The binder covers a patch of helices and adjoining loops on a CRISPR-associated protein from Parabacteroides, a surface that mixes nonpolar and charged side chains. The target sequence may represent just one domain.

Target: MFINLSNHPSTNWSEKQLADARQYGDIVEYPFPDIPATEGEGYVASLSMEYAHEIIERYDPSEDVVHIMGEMCFSFALVRLLRKSGFVCVASTSERIVKEDRPGHKEVFFNFIRFRQYGFL

Starting 86-residue minibinder: MSEEFLRALAELERHAEKARRAVERKRREVEGDPEDAEKVEKAARAFRAVDAVKRAGLAEPDDEAIALMRIVVDKLKFIRRELRDL

The two are predicted to dock like this:
């Protein structure tokens, strides 16, 4: 399994991103939680442990990879917990592409490049 | 290293041994059934998590390590139940 724990559902991914993800396994959507801006460290710690608990119980670190992209404090906490439990965690990398669609107007696109492992050491 | 951490580690090792023996027994029982044999081997993958949480906990024996070891104990209990019902 390739567990997509992000704000970007795989239905919106490029063919390259889909192909690269499928090298890890079948893609599973795992909704990224809303992290209210008003909440503090205790909320983030509790929620990250809740997510880690479910993922550790349901998935296997020898077979399943977790793609984590979202709110930084929650993502960092969850990655740390999952890696301590033997999971490989990855993020997406992208390049910023600037295109001038008409004179004086520029559009910014992000092009997926690769998955990059958290804490690869 | 706290007494709570040492108790959590002991519980993890105890349940890991119980789960290991359950896997060994079930492997013999389902020999010749590829579908059930695959389910047994999938269950055995949980031992990677045991090794990982032990290693991480011994490096940093804090409340987080205790919590993770307890989660893996719950997974081992669930796996033993699944193997029993297989």
């Amino acid at each position: 399994m390739f567990i997509n724990l992000s704000n970007h559902p795989s239905t919106n991914w490029s063919e390259k991103q889909l192909a690269d993800a499928r090298q890890y396994g079948d893609i599973v959507e795992y909704p990224f939680p809303d992290i209210p801006a008003t909440e503090g460290e205790g909320y983030v710690a509790s929620l990250s442990m809740e997510y880690a608990h479910e993922i550790i119980e349901r998935y296997d670190p020898s077979e399943d990879v977790v793609h984590i992209m979202g709110e930084m404090c929650f993502s960092f906490a969850l990655v740390r917990l999952l890696r301590k439990s033997g999971f490989v965690c990855v993020a997406s990398t992208s390049e910023r592409i600037v295109k001038e669609d008409r004179p004086g107007h520029k559009e910014v696109f992000f092009n997926f490049i690769r998955f990059r492992q958290y804490g690869f050491l | 290293m706290s007494e709570e951490f040492l108790r959590a580690l002991a519980e993890l090792e105890r349940h890991a041994e119980k789960a290991r023996r359950a896997v060994e027994r079930k492997r013999r029982e389902v020999e010749g059934d590829p579908e059930d044999a695959e389910k047994v081997e999938k269950a055995a993958r949980a031992f990677r998590a045991v090794d990982a949480v032990k290693r991480a906990g011994l490096a940093e024996p804090d409340d987080e390590a205790i919590a993770l070891m307890r989660i893996v104990v719950d997974k081992l209990k669930f796996i033993r139940r699944e193997l029993r019902d297989l």

All structures and outcomes here are computed predictions, not laboratory measurements. Each variant mutates the incumbent, the best binder so far, and its mutations carry forward only if it takes that place. Residues belong to the binder unless marked as the target's.

## Variant 1

Problem: Ala46 in helix 2 grazes target Asp60, and Asp74 in helix 3 lies near the similarly charged target Glu57. Do A46F and D74K together help or harm binding?

Solution: They are predicted to help, and both carry forward. Phe46 rests against target Ile56 and Pro61, while Lys74 brushes target His53. Added nonpolar contact and relief of charge repulsion may both contribute.

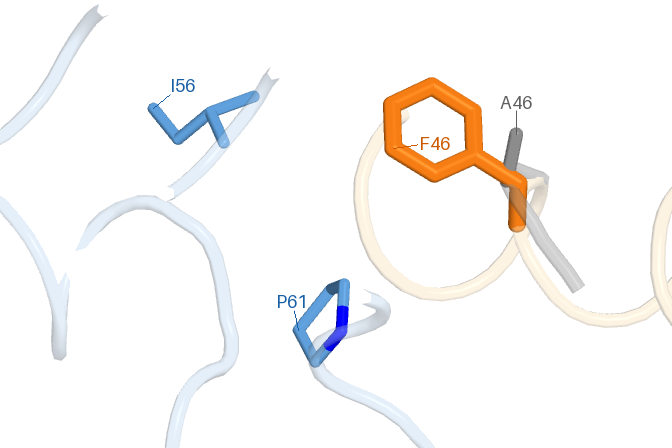
A46F beside target Ile56 and Pro61, with the old side chain gray, the new one orange and target residues blue. Here and below, any dashes link polar atoms that lie close in one sampled model; a bond that most other predictions lack is treated as absent in the text.

## Variant 2

Problem: Lys42 in helix 2 skims target Asp60 and Glu63. Glu64 in helix 3 forms salt bridges with target Arg80 and Lys84 and contacts target Leu81. Does K42Y with E64S improve, impair or maintain binding?

Solution: It is expected to impair binding. Tyr42 meets target Asp60, and Ser64 hydrogen-bonds to target Lys84. Losing Glu64's salt bridges is a plausible cause, though neither mutation is tested alone.

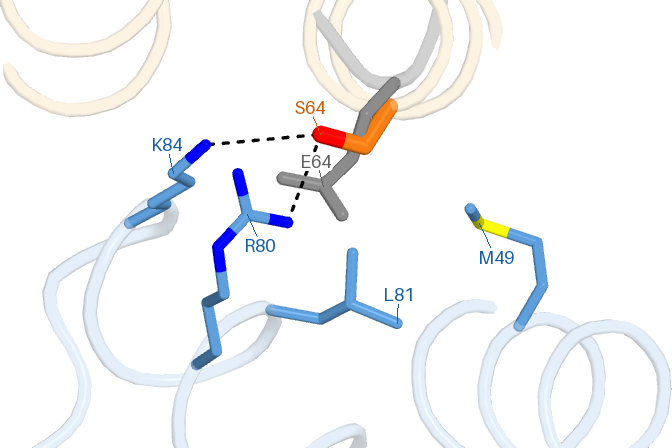
E64S with target Met49, Arg80, Leu81 and Lys84.

## Variant 3

Problem: Arg48 in helix 2 lies against target Ser62. How does R48M affect affinity?

Solution: Predicted affinity falls sharply, and the binder cannot be placed reliably. The modest original contact does not explain so large a loss.

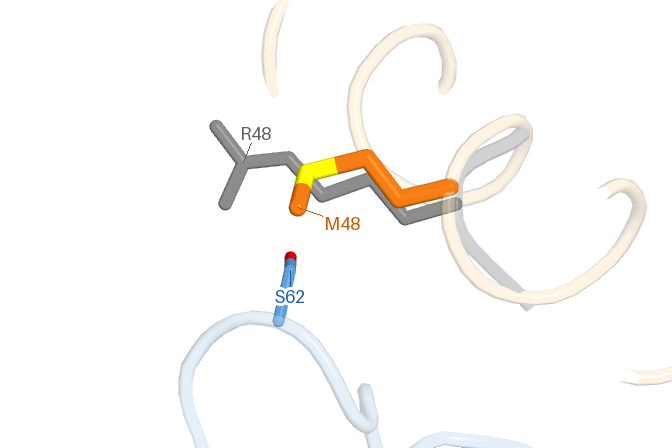
R48M overlaid on the incumbent's pose, near target Ser62.

## Variant 4

Problem: In helix 3, Leu68 contacts target Leu81 and Lys84, and Ile71 contacts target His53 and Ile56. Is the variant with L68I and I71S a worse binder than the incumbent?

Solution: Yes, it is predicted to be far worse, with no dependable binding geometry. Serine removes nonpolar bulk and isoleucine branches closer to the backbone than leucine, so either could spoil the fit.

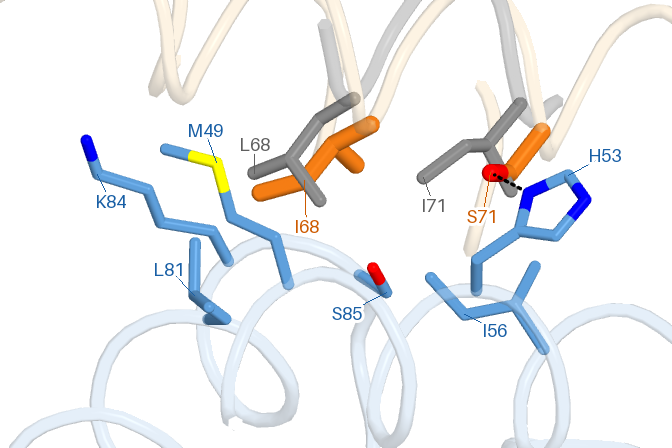
L68I and I71S with target His53, Ile56, Leu81 and Lys84.

## Variant 5

Problem: Arg45 in helix 2 touches target Ser62 and pairs with target Glu63, while Glu64 bridges target Arg80 and Lys84. Do R45L and E64W help or harm binding?

Solution: They harm predicted binding severely, leaving the binder's placement uncertain. Both remove charges that complement the target, and tryptophan may also crowd the interface.

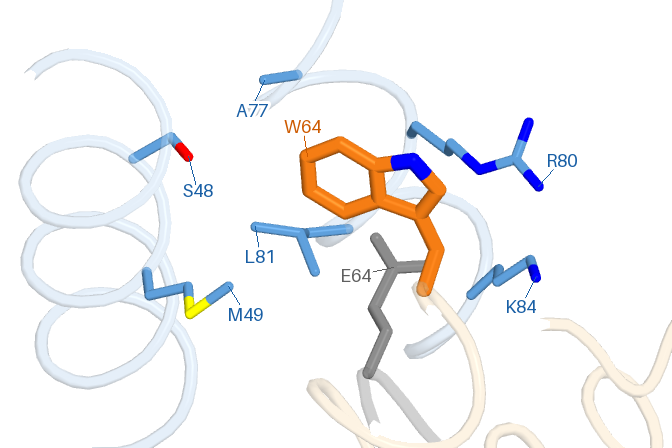
E64W with target Met49, Arg80, Leu81 and Lys84.

## Variant 6

Problem: Phe78 in helix 3 makes no lasting contact with the target. Does F78R improve, impair or maintain binding?

Solution: It is predicted to improve binding, and it joins the incumbent. Arg78 forms a salt bridge with target Glu57 and hydrogen-bonds to its backbone. The long, positive side chain appears to engage an acidic site that phenylalanine cannot use.

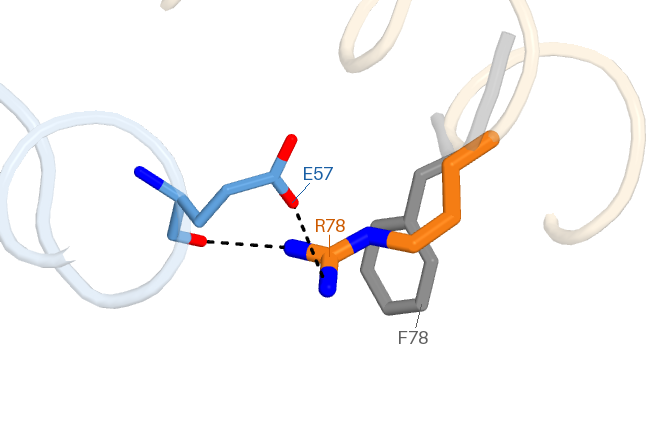
F78R with target Glu57.

## Variant 7

Problem: Arg48 touches target Ser62, and Lys75 in helix 3 hydrogen-bonds to the target backbone at Ile56, Glu57 and Tyr59. How do R48S and K75H affect affinity?

Solution: Computed affinity drops steeply, and no trustworthy pose emerges. Histidine may be too short for those backbone bonds, but variant 3 suggests that losing Arg48 could suffice.

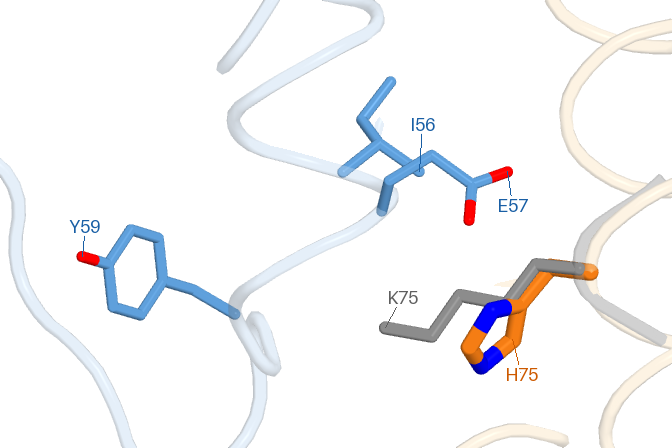
K75H overlaid on the incumbent's pose, with target Ile56, Glu57 and Tyr59.

## Variant 8

Problem: Glu60, in the loop between helices 2 and 3, forms a salt bridge with target Lys84. Is the E60K variant a worse binder than the incumbent?

Solution: Yes, it is modelled as worse. Lys60 finds no stable partner, probably because reversing the charge removes the attraction to the target's lysine.

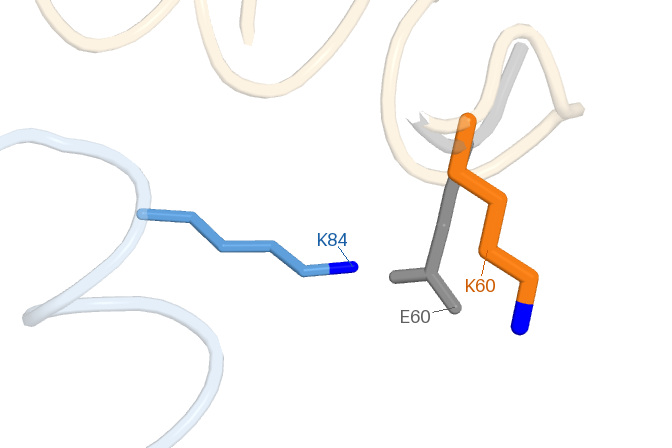
E60K with target Lys84.

## Variant 9

Problem: Arg45 lies against target Glu63 in a salt bridge. Does R45K help or harm binding?

Solution: Neither, really, according to the prediction, so the incumbent keeps arginine. Lys45 makes the same contacts, suggesting that either positive side chain serves.

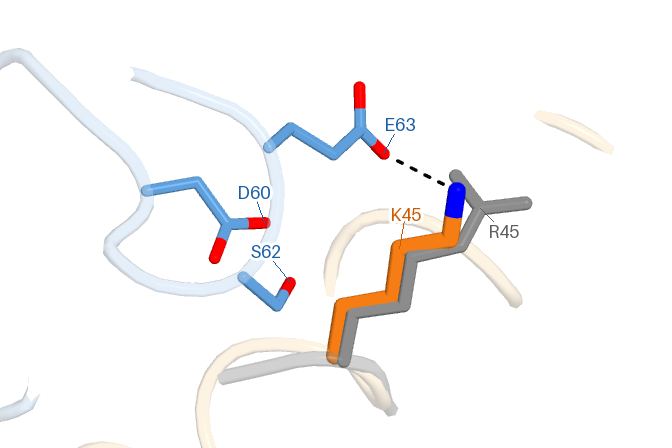
R45K with target Asp60, Ser62 and Glu63.

## Variant 10

Problem: Phe46 rests on target Ile56. Does F46R improve, impair or maintain binding?

Solution: It is predicted to impair binding. Arg46 gains a salt bridge to target Asp60 but leaves target Ile56, and Lys75 loses hold of target Glu57. Nonpolar packing seems more valuable here than another charge pair.

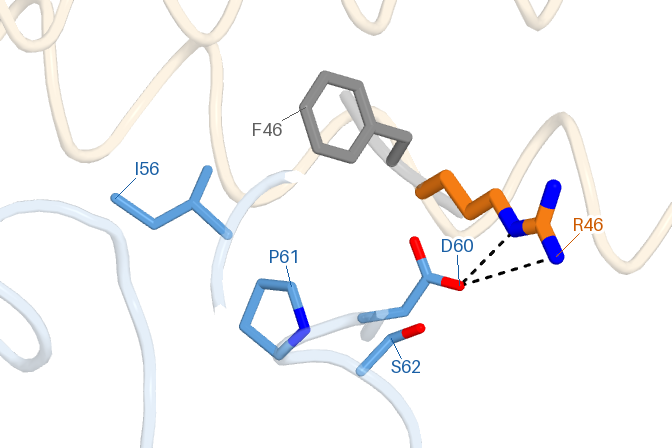
F46R with target Ile56, Asp60, Pro61 and Ser62.

## Variant 11

Problem: Ala49 in helix 2 sits against target Pro61. How does A49V affect affinity?

Solution: Predicted affinity increases, and the mutation carries forward. Val49 touches the same proline, and its extra methyl groups probably fill the space beside the ring more snugly.

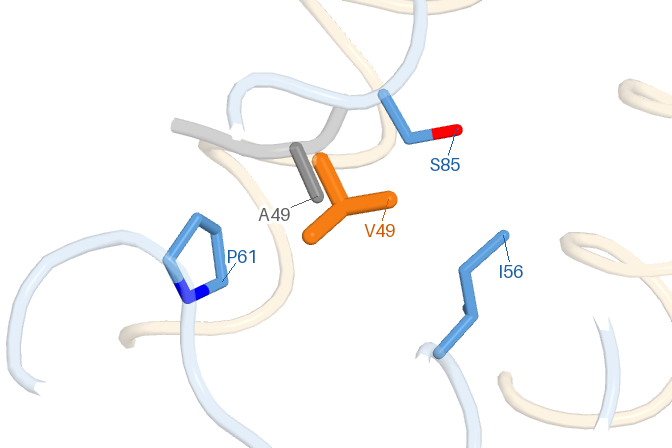
A49V with target Ile56, Pro61 and Ser85.

## Variant 12

Problem: Glu60 now pairs with target Arg80 and Lys84. Is the E60Y variant a worse binder than the incumbent?

Solution: Yes, it is predicted to be worse. Tyr60 makes no persistent target contact. Together with E60K, this points to a need for negative charge here.

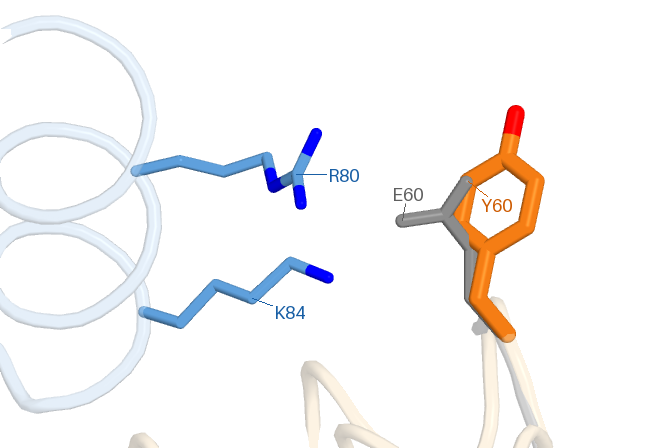
E60Y with target Arg80 and Lys84.

## Variant 13

Problem: Ala56 in helix 2 touches target Lys84. Does A56I help or harm binding?

Solution: It greatly harms predicted binding, and the complex has no reliable arrangement. Isoleucine may be too bulky where the helix approaches the target.

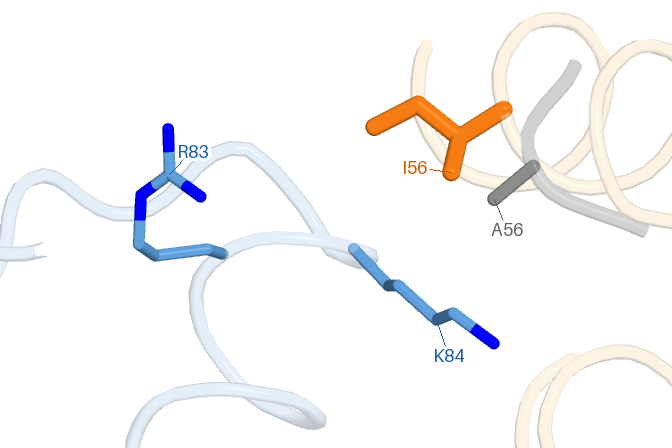
A56I with target Arg83 and Lys84.

## Variant 14

Problem: Val53 in helix 2 leans on target Ser85. Does V53A improve, impair or maintain binding?

Solution: It is expected to impair binding severely. Ala53 makes a backbone hydrogen bond with target Lys84 but gives up the serine contact, and Glu60 loses its bridge to that lysine. Valine's bulk may keep this region seated.

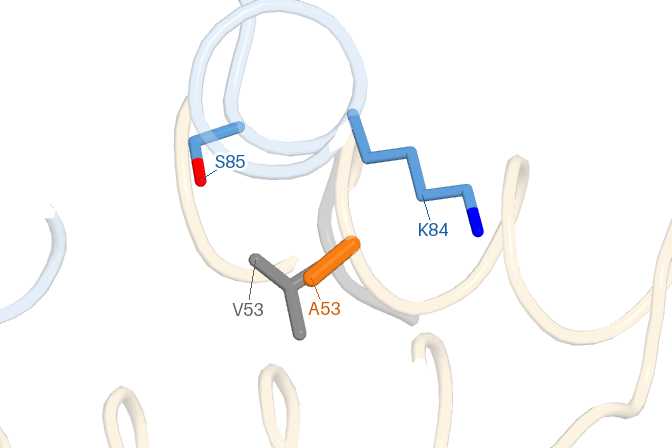
V53A with target Lys84 and Ser85.

## Variant 15

Problem: Ala56 contacts target Lys84, and Ala67 in helix 3 contacts target Met49. How do A56V and A67Q affect affinity?

Solution: Modelled affinity decreases greatly. Both residues keep their partners, but Glu60 loses its bridge to target Arg80. Crowding at position 56 would agree with A56I, although glutamine may share the blame.

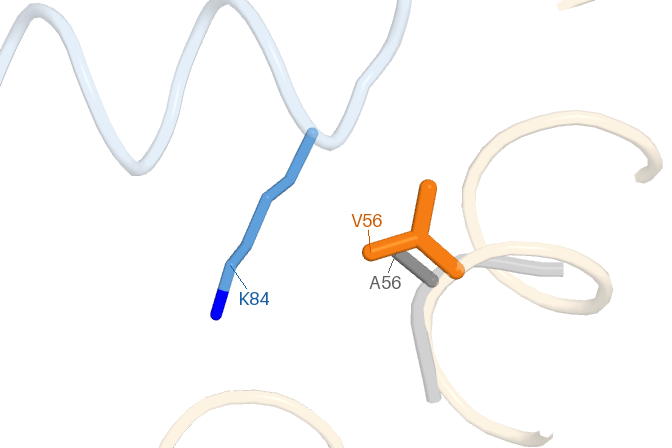
A56V with target Lys84.

## Variant 16

Problem: Ile71 nestles among target Met49, His53 and Ile56. Is the I71G variant a worse binder than the incumbent?

Solution: Yes, it is predicted to be far worse. Gly71 scarcely reaches the target, and the binder shifts, bringing Phe46 and Val49 onto target His53. Isoleucine probably anchors the pose, and glycine may also weaken the helix.

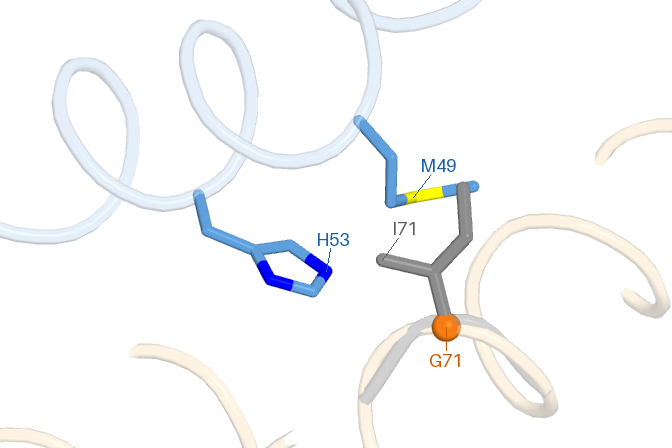
I71G with target Met49 and His53, the old binder overlaid on the new pose.

## Variant 17

Problem: Ala52 in helix 2 sits against target Ser85. Does A52G help or harm binding?

Solution: It harms predicted binding badly. Gly52 loses that contact and only grazes target Lys84. Alanine's methyl group probably supplies both close packing and helix stability.

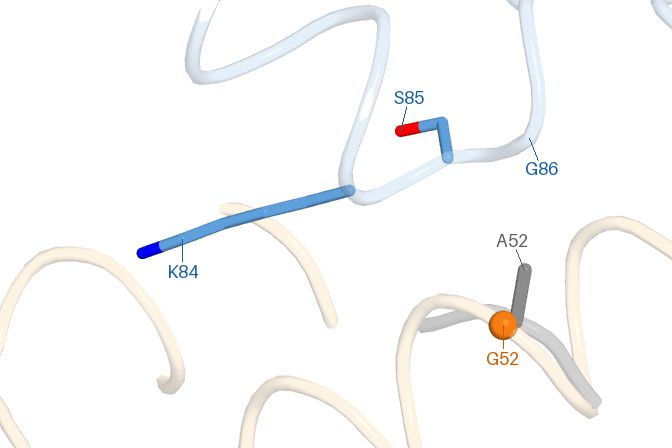
A52G with target Lys84, Ser85 and Gly86.

## What the target wants

The best design is variant 11, which carries A46F, A49V, D74K and F78R and is predicted to bind far better than the start, with a confidently modelled interface.

Final sequence: MSEEFLRALAELERHAEKARRAVERKRREVEGDPEDAEKVEKAARFFRVVDAVKRAGLAEPDDEAIALMRIVVKKLKRIRRELRDL

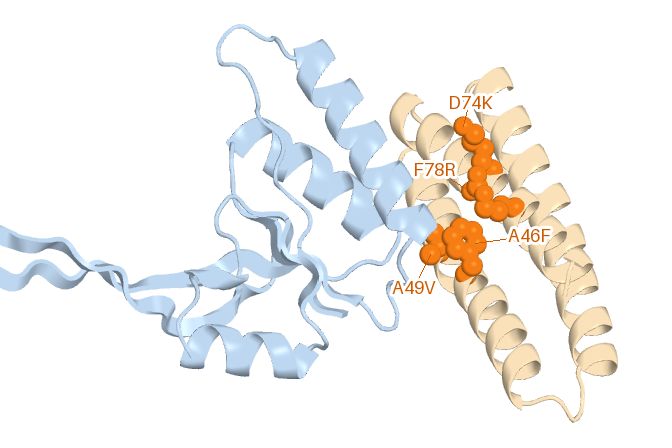
The final complex, with the target pale blue, the binder pale orange and side chains that differ from the start as orange spheres.

The predictions favor a closely fitted nonpolar center. Ile71 covers target Met49, His53 and Ile56, supported by Phe46 on target Ile56, Val49 on target Pro61 and Leu68 on target Leu81. Beside target Lys84 and Ser85, size appears critical, with alanine favored at binder positions 52 and 56 and valine at 53.

Around that center, they favor complementary charges: Glu60 and Glu64 facing target Arg80 and Lys84, arginine or lysine at 45 facing target Glu63, and Arg78 and Lys75 at target Glu57. Arg48 is also worth keeping, for unclear reasons. The preferences for Glu64, Ala67, Leu68, Lys74 and Lys75 are less certain because they rest on paired mutations.

The predictions argue against shrinking binder residues 52, 53 or 71, enlarging 56, removing the negative charge at 60, or trading the aromatic ring at 46 for a salt bridge.